# Shaping a small helical binder for Csm2

Near the end of the Csm2 chain sits a lysine that offers a binder two kinds of contact: a positive tip for pairing with acids, and a long hydrocarbon stem for nonpolar packing. Our target is this CRISPR system Cms protein from Phascolarctobacterium, possibly just one domain of it, and the binder is an 80-residue minibinder. All structures and outcomes here come from computation, not from measurement.

Target sequence: MDIIAKAENAIKGIMVKDKFNNNVLLLKTGHIRKFLTSVNLVRDRIEVYKMRSAEPDTLPPDLVAEVKFLKIKLLYLAGREKNIVGPFVEKSGLIEMIDNIGDSTARFTEFAKYVQALGAFHKFYGGKDK

Starting binder: SRRFLIAGMILFVFGDYGYLDDKDVDDLFDAIRKGDKEAARKLMLDLVDRVKRKLREVDDEDRRALTLRRIREARRAFFS

Co-folded model of the target and the binder:
């Protein structure tokens, strides 16, 4: 519940008014697609790990490294599109959330669900594919 | 609200893997946004069927199993 409200507020918080006073999203799916894909790939690897591991609550070092690399990918995208992706990264709190994952599979799962909610609200509020 | 989260899961998991194109996801979201329950239901069933067909071509057993599980969960949540 809290992460759903947080995701909606983040997307609404990056909307701007056009010259006709309509709310629009400057952020397009193409701006963040590589990040979304990377999160999904890491999630798939973690889900396989959870099914096969005797200690499914704790991520092994190689998966922790992949989670940490998601932060680098996100910061890279924000740097390339500072005026569009920067506000999204700031309002979403994604960097802080990634930093708080550590080796916890539960915290990664919560993070991945938050990313899904961000994607859903982005589409709902008129996000464009390009 | 639950349907929006399921649509986001579809976009996040299936669209980026090439199982669906952007138009398929846009049409589903548009139907949900308009409250057109009949169109949303038909579109969701069409999307599920298309992903299942594309999964027949996937060699990675872990990826196929995970995607099938996610389809069943998404369908169950969407229609419950």

The lysine is target K123, part of a largely nonpolar helical surface that includes A117, A120, F121 and F124. The binder's first two helices lie against this region. Nearby is a more polar stretch of the target, with N40, R43, D44, E47 and R52, which meets binder Y17 and the fourth helix. Each trial alters the running best and is compared with it.

## Trial 1: F29D and D62Y

With F29D and D62Y together, the design ranks worse. Binder F29, in helix 2, had rested against target K123, while D62, in helix 4, touched V48 and formed a salt bridge with R52. The variant has no reliable modelled pose. Losing either the aromatic surface or the charge pair could be responsible, and the starting design stays.

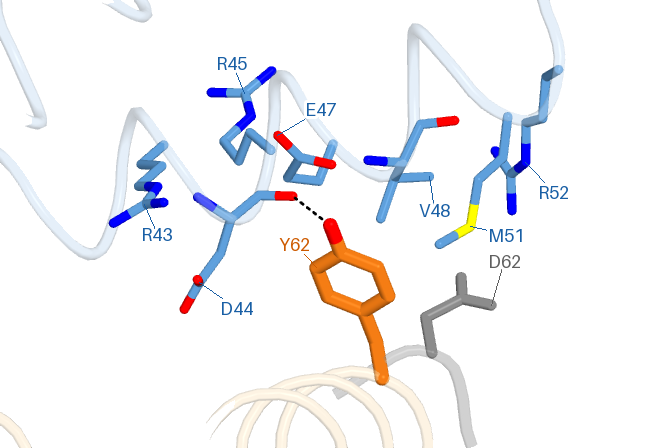
D62Y near target V48, M51 and R52, with the old side chain gray, the new one orange and target residues blue. The close-ups each come from a single predicted structure, whose polar contacts are dashed; some don't hold up in repeat predictions, and the text doesn't count them.

## Trial 2: D16Q and K37A

Computed binding goes up with D16Q and K37A. In helix 1, binder D16 only grazed target L36 and T37, whereas Q16 lies against L36 and hydrogen bonds to N40. A longer, neutral side chain plausibly suits that partly nonpolar spot. Position 37, in binder helix 3, has no lasting target contact either way.

The pose also shifts: binder L5 moves from target I4 and A117 to F121, F4 leaves F124, and M9 gains contact with A117 and a backbone hydrogen bond to Q116. The credit cannot be divided, and both substitutions carry forward.

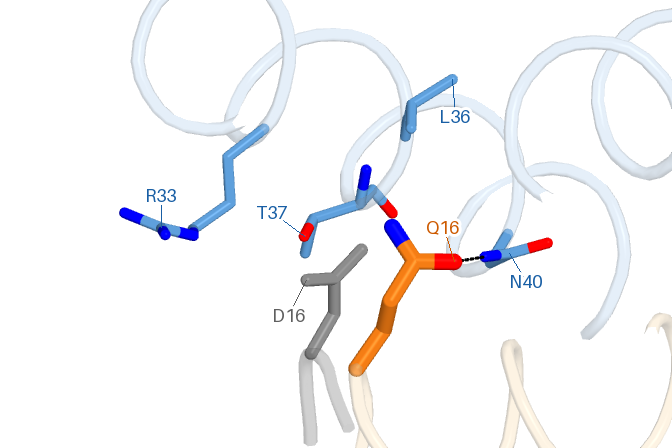
D16Q beside target L36, T37 and N40.

## Trial 3: E38A

E38A leaves the ranking about where it was. This helix 3 position makes no consistent contact with the target as either glutamate or alanine, which fits the neutral result. Binder D22 and V25 pick up contacts with target D129 and K123, to no evident benefit. The substitution is not kept.

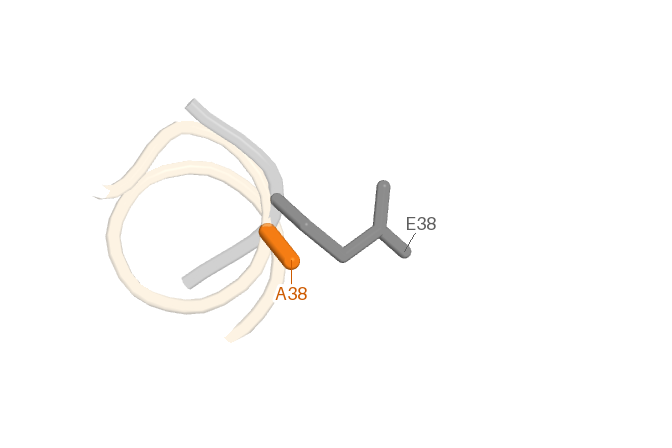
E38A, with no target residue close enough to be drawn.

## Trial 4: F12Y and L66E

The pair F12Y and L66E comes out far behind in the prediction. Binder F12, in helix 1, had nestled against target L36, G119 and K123, and L66, in helix 4, against D44, E47 and M51. No dependable pose emerges for the variant. A glutamate beside two target acids would be expected to repel them, though this trial cannot separate that from the new hydroxyl at 12. Both are dropped.

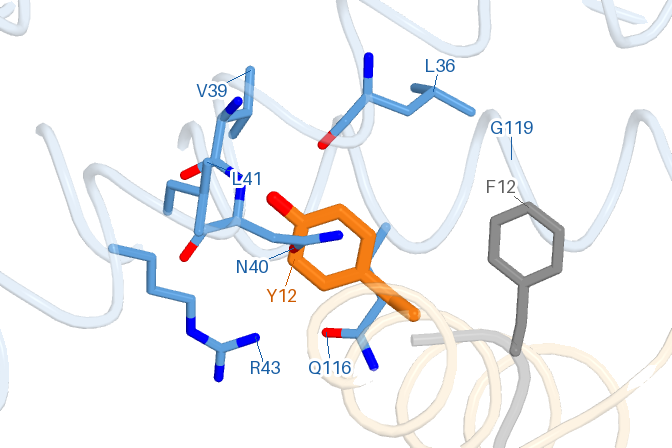
F12Y, laid onto the earlier design's pose, near target L36, N40 and G119.

## Trial 5: L5S

L5S alone is predicted to be very damaging. Binder L5, early in helix 1, had leaned on target F121, and with serine the complex no longer settles into a trustworthy pose. A small polar side chain probably cannot cover the aromatic surface here. Leucine stays.

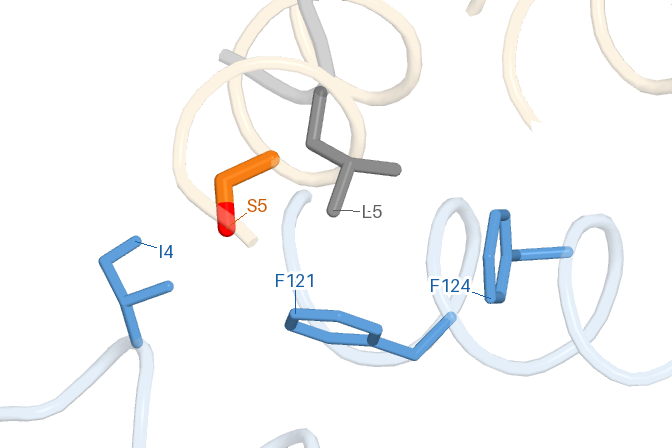
L5S, laid onto the earlier design's pose, near target I4, F121 and F124.

## Trial 6: F29L

Predicted affinity decreases sharply with F29L. In the running best, binder F29 spans target A120, K123 and F124, but the leucine variant cannot be placed with confidence. Since leucine is also nonpolar, the position seems to need the size or flat face of the ring. This could also account for trial 1, and F29 is retained.

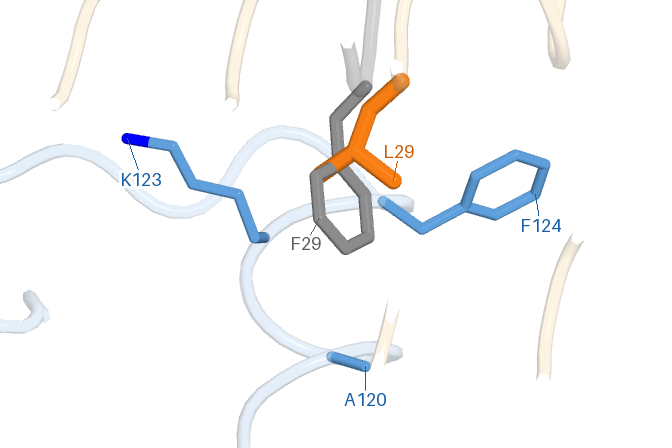
F29L beside target A120, K123 and F124.

## Trial 7: V13Y

V13Y is predicted to be tolerated, with no real gain. Binder V13, in helix 1, touches target N40 and Q116. Tyrosine keeps N40, leaves Q116 and reaches D44 with a hydrogen bond. Meanwhile binder Q16 gains target T37, but M9 loses its links to Q116 and A117, and F12 loses K123. The gains and losses may simply cancel, and the running best is unchanged.

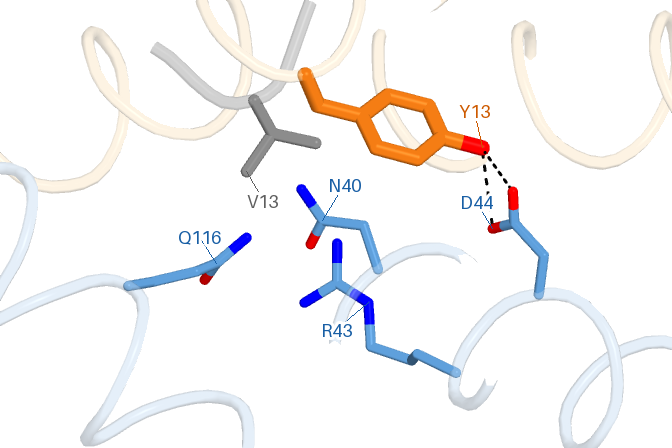
V13Y among target N40, R43, D44 and Q116.

## Trial 8: F12Y and V13Q

Combining F12Y with V13Q sends computed binding up by a large margin. Binder Y12 touches the same target residues as phenylalanine did: L36, G119 and K123. Q13 stays against target Q116 and adds hydrogen bonds to N40, R43 and Q116, while binder V25 gains contact with K123.

Glutamine's amide can both donate and accept hydrogen bonds, making it the likelier contributor, though it is not tested alone. Tyrosine can evidently fit at 12, which turns suspicion toward L66E in trial 4. Both new residues enter the running best.

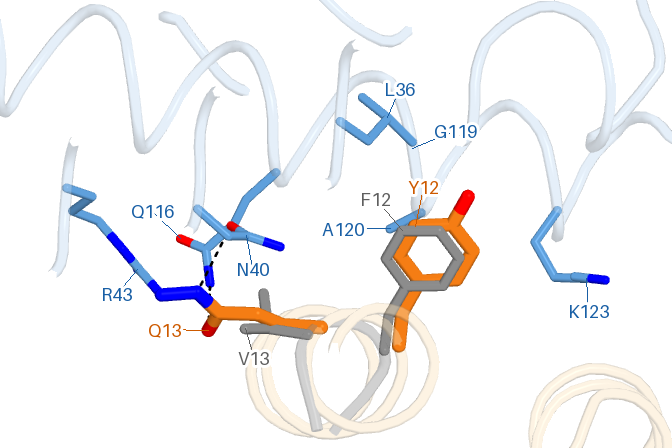
F12Y and V13Q near target L36, N40, R43, Q116, G119 and K123.

## Trial 9: L5F

The single substitution L5F ranks better. Where binder L5 reached only target F121, F5 covers A120, F121 and F124. The broad ring appears to fill this nonpolar patch more completely, in keeping with the poor showing of serine. The design advances even though binder Q13 loses its hydrogen bond to target N40, and F5 is carried forward.

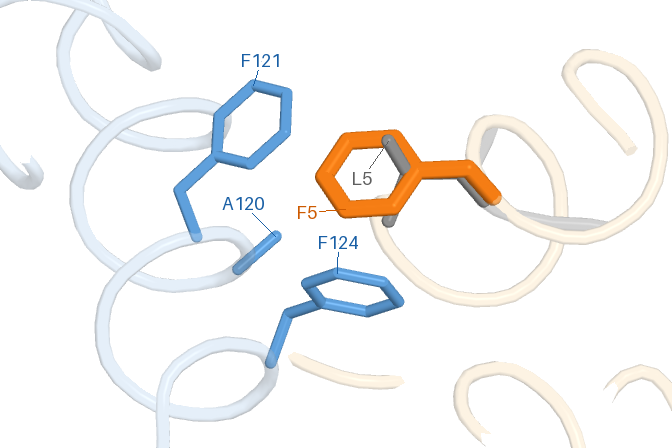
L5F against target A120, F121 and F124.

## Trial 10: Q16H and R33K

Q16H with R33K ranks far worse. Binder H16 gives up target L36 and the hydrogen bond to N40, instead touching N40 and bonding to D44. Its neighbor Y17 loses its own links to N40 and R43, so histidine may be intruding on the tyrosine's place.

In helix 2, binder R33 had hydrogen bonded to the target backbone at both K123 and F124, and the shorter lysine holds only F124. Either disruption could matter, and neither substitution is kept.

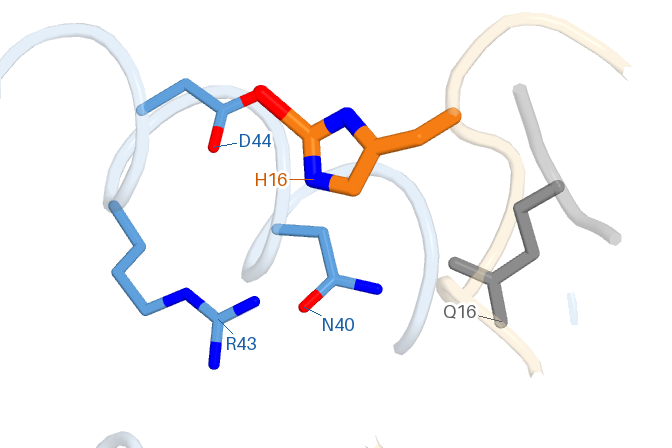
Q16H near target N40, R43 and D44, with the old binder laid onto the new pose.

## Trial 11: M9L and R70K

Computed binding drops steeply with M9L and R70K. In helix 1, binder L9 keeps methionine's contacts with target Q116, A117 and A120 and adds a backbone hydrogen bond to Q116, but no longer reaches I4. In helix 4, binder R70 had formed salt bridges with target D44 and E47, despite the nearby positive charge of R43. K70 merely brushes E47. The lost bridges are a plausible cause, though M9L may share the blame. Both are set aside.

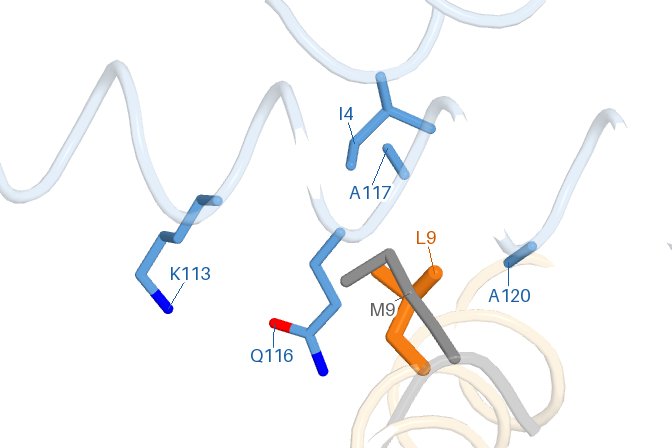
M9L near target I4, Q116, A117 and A120.

## Trial 12: F5N and Q13T

The design carrying F5N and Q13T comes out behind in the prediction. Binder N5 hardly meets target F121, abandoning the patch that phenylalanine covered. T13 hydrogen bonds to target Q116 in place of R43. The salt bridges from binder R2 to target D2 and from binder R69 to target E47 also disappear. Poor nonpolar coverage at 5 would agree with earlier trials, but threonine's share is unknown. The running best stands.

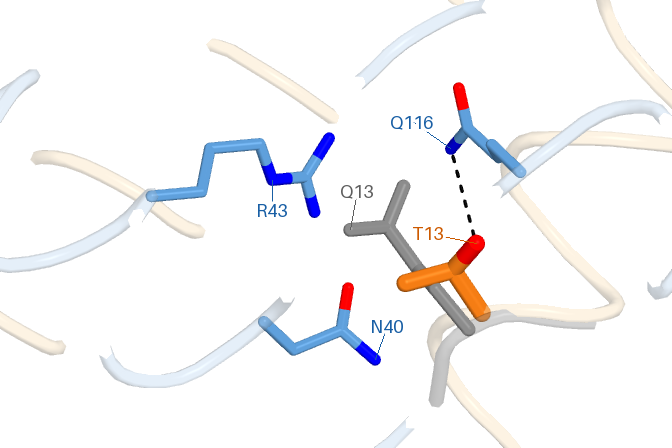
Q13T near target N40, R43 and Q116.

## Trial 13: R2M and Y17F

Predicted affinity decreases when R2M accompanies Y17F. At the start of helix 1, methionine forfeits binder R2's salt bridge to target D2. At the other end, binder Y17 had hydrogen bonded to target R43, D44 and the backbone of N40, whereas F17 only rests on N40 and L41. Both substitutions remove polar links, so either may explain the decline, and neither is adopted.

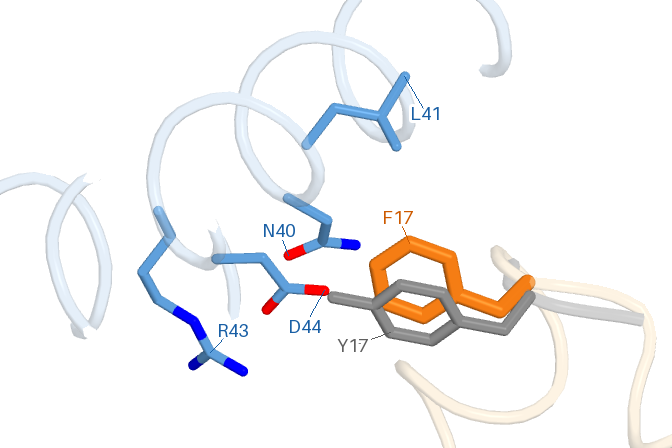
Y17F beside target N40, L41, R43 and D44.

## Trial 14: Q16T

Q16T makes little difference to computed binding. Binder T16 preserves the hydrogen bond to target N40 while losing contact with L36. This suggests that glutamine's full length is dispensable and that a smaller neutral, polar residue can serve. With nothing gained, Q16 remains.

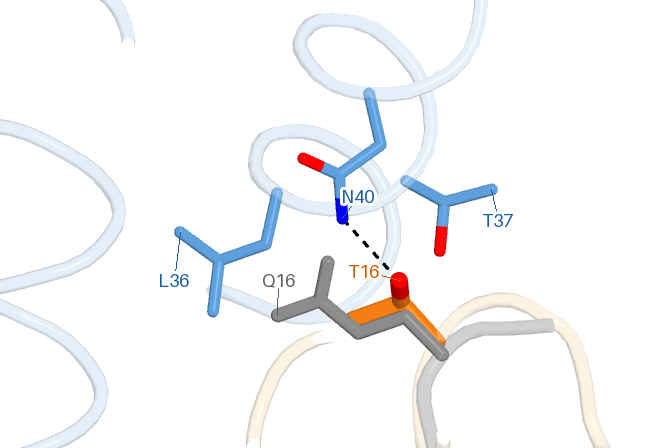
Q16T near target L36, T37 and N40.

## Trial 15: Q16E and R70K

Together, Q16E and R70K are predicted to be severely damaging. Binder E16 makes only glancing contact with target L36 and N40, much as aspartate engaged little at the start. K70 bridges to target D44 but not E47. Binder Q13 regains its hydrogen bond to N40, without rescuing the design. Lysine at 70 has now appeared in two large declines, although always with a companion substitution. Both changes are discarded.

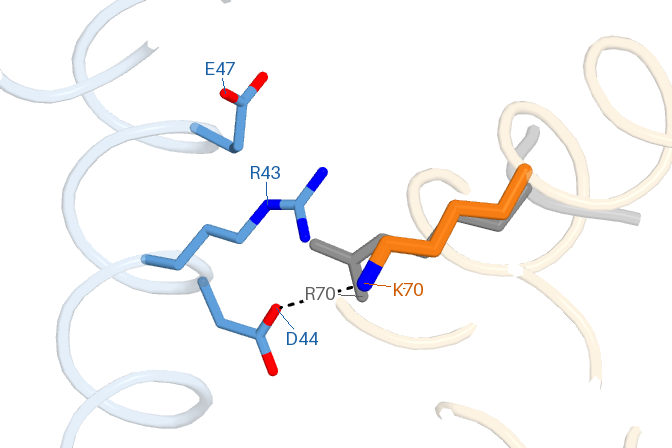
R70K near target R43, D44 and E47.

## Trial 16: Y12F and G15I

Y12F with G15I is predicted to be advantageous. Restored binder F12 keeps target L36, G119 and K123 and adds A120. One turn along helix 1, G15 had no stable target contact, but I15 lies against K123. Binder D22 and D26 also close in on that lysine, with D22 forming a salt bridge.

Isoleucine may help by covering the lysine's stem, and it generally favors a helix more than glycine does. The two effects are not separated, but the hydroxyl at 12 appears unnecessary. Both substitutions carry forward.

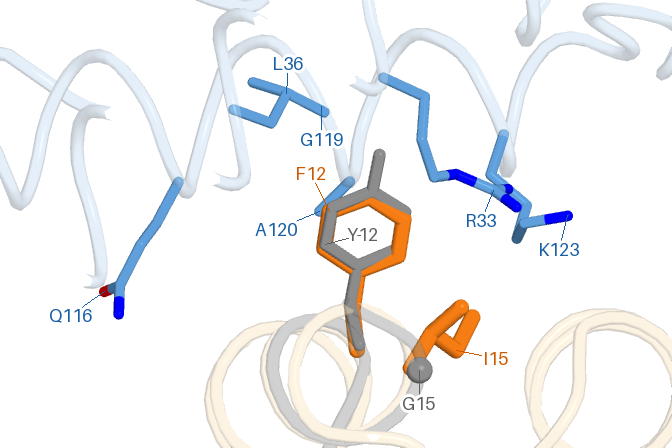
Y12F and G15I near target L36, G119, A120 and K123.

## Trial 17: F29A and L66F

F29A and L66F leave the design ranked far worse, with no credible pose. Alanine strips away the binder ring that covered target A120, K123 and F124, while phenylalanine adds bulk where binder L66 met target D44 and E47. Given trial 6, losing F29 could be enough, so little can be concluded about F66. Neither is kept.

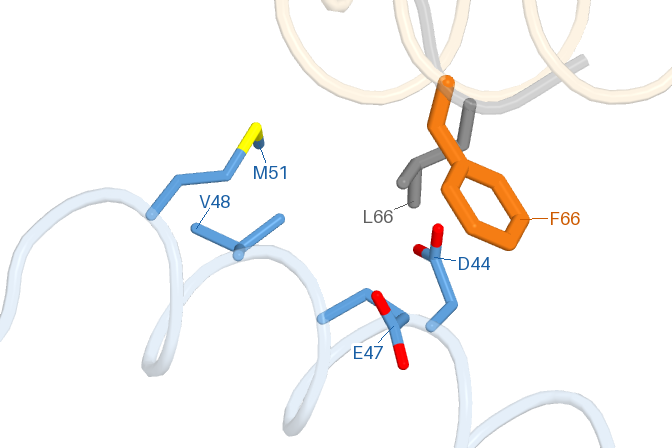
L66F near target D44, E47, V48 and M51.

## What this target wants

The best design overall comes from trial 16. It carries L5F, V13Q, G15I, D16Q and K37A, ranks far better than the start, and has a confidently predicted interface.

Final binder: SRRFFIAGMILFQFIQYGYLDDKDVDDLFDAIRKGDAEAARKLMLDLVDRVKRKLREVDDEDRRALTLRRIREARRAFFS

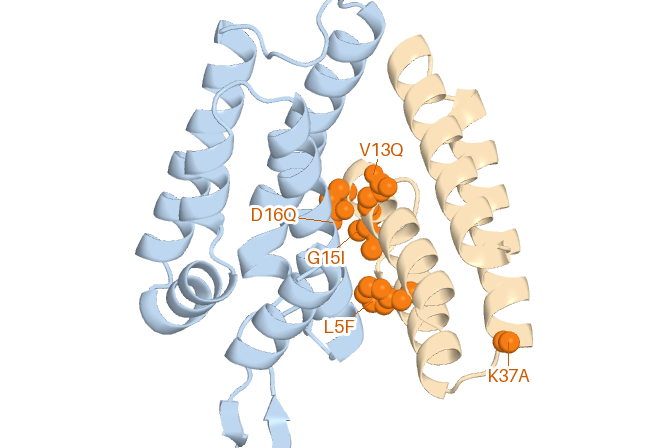
The final complex, with the target pale blue, the binder pale orange and side chains that differ from the start as orange spheres.

The predictions favor aromatic rings at binder positions 5 and 29, covering the target surface around A120, F121, K123 and F124. This is the firmest lesson, since single substitutions show phenylalanine outranking leucine at both. Position 12 accommodates phenylalanine or tyrosine against target L36 and G119, with M9 alongside on Q116, A117 and A120. Around target K123, the favored arrangement combines nonpolar binder I15 and V25 with acidic D22 and D26.

On the polar side, the predictions favor glutamine at binder 13, reaching target R43, and neutral glutamine or threonine at 16. With evidence only from paired substitutions, they also favor keeping binder Y17 for its hydrogen bonds, R33 for the target backbone at F124, R2 for target D2, and L66 and R70 at target D44 and E47. Binder D62 and R69 complete the charge pairing with target R52 and E47.

The clearest things to avoid, by these predictions, are a small polar residue at binder 5 and loss of the ring at 29. More tentatively, they argue against acids at 16 or 66, histidine at 16, and lysine in place of the arginines at 33 and 70.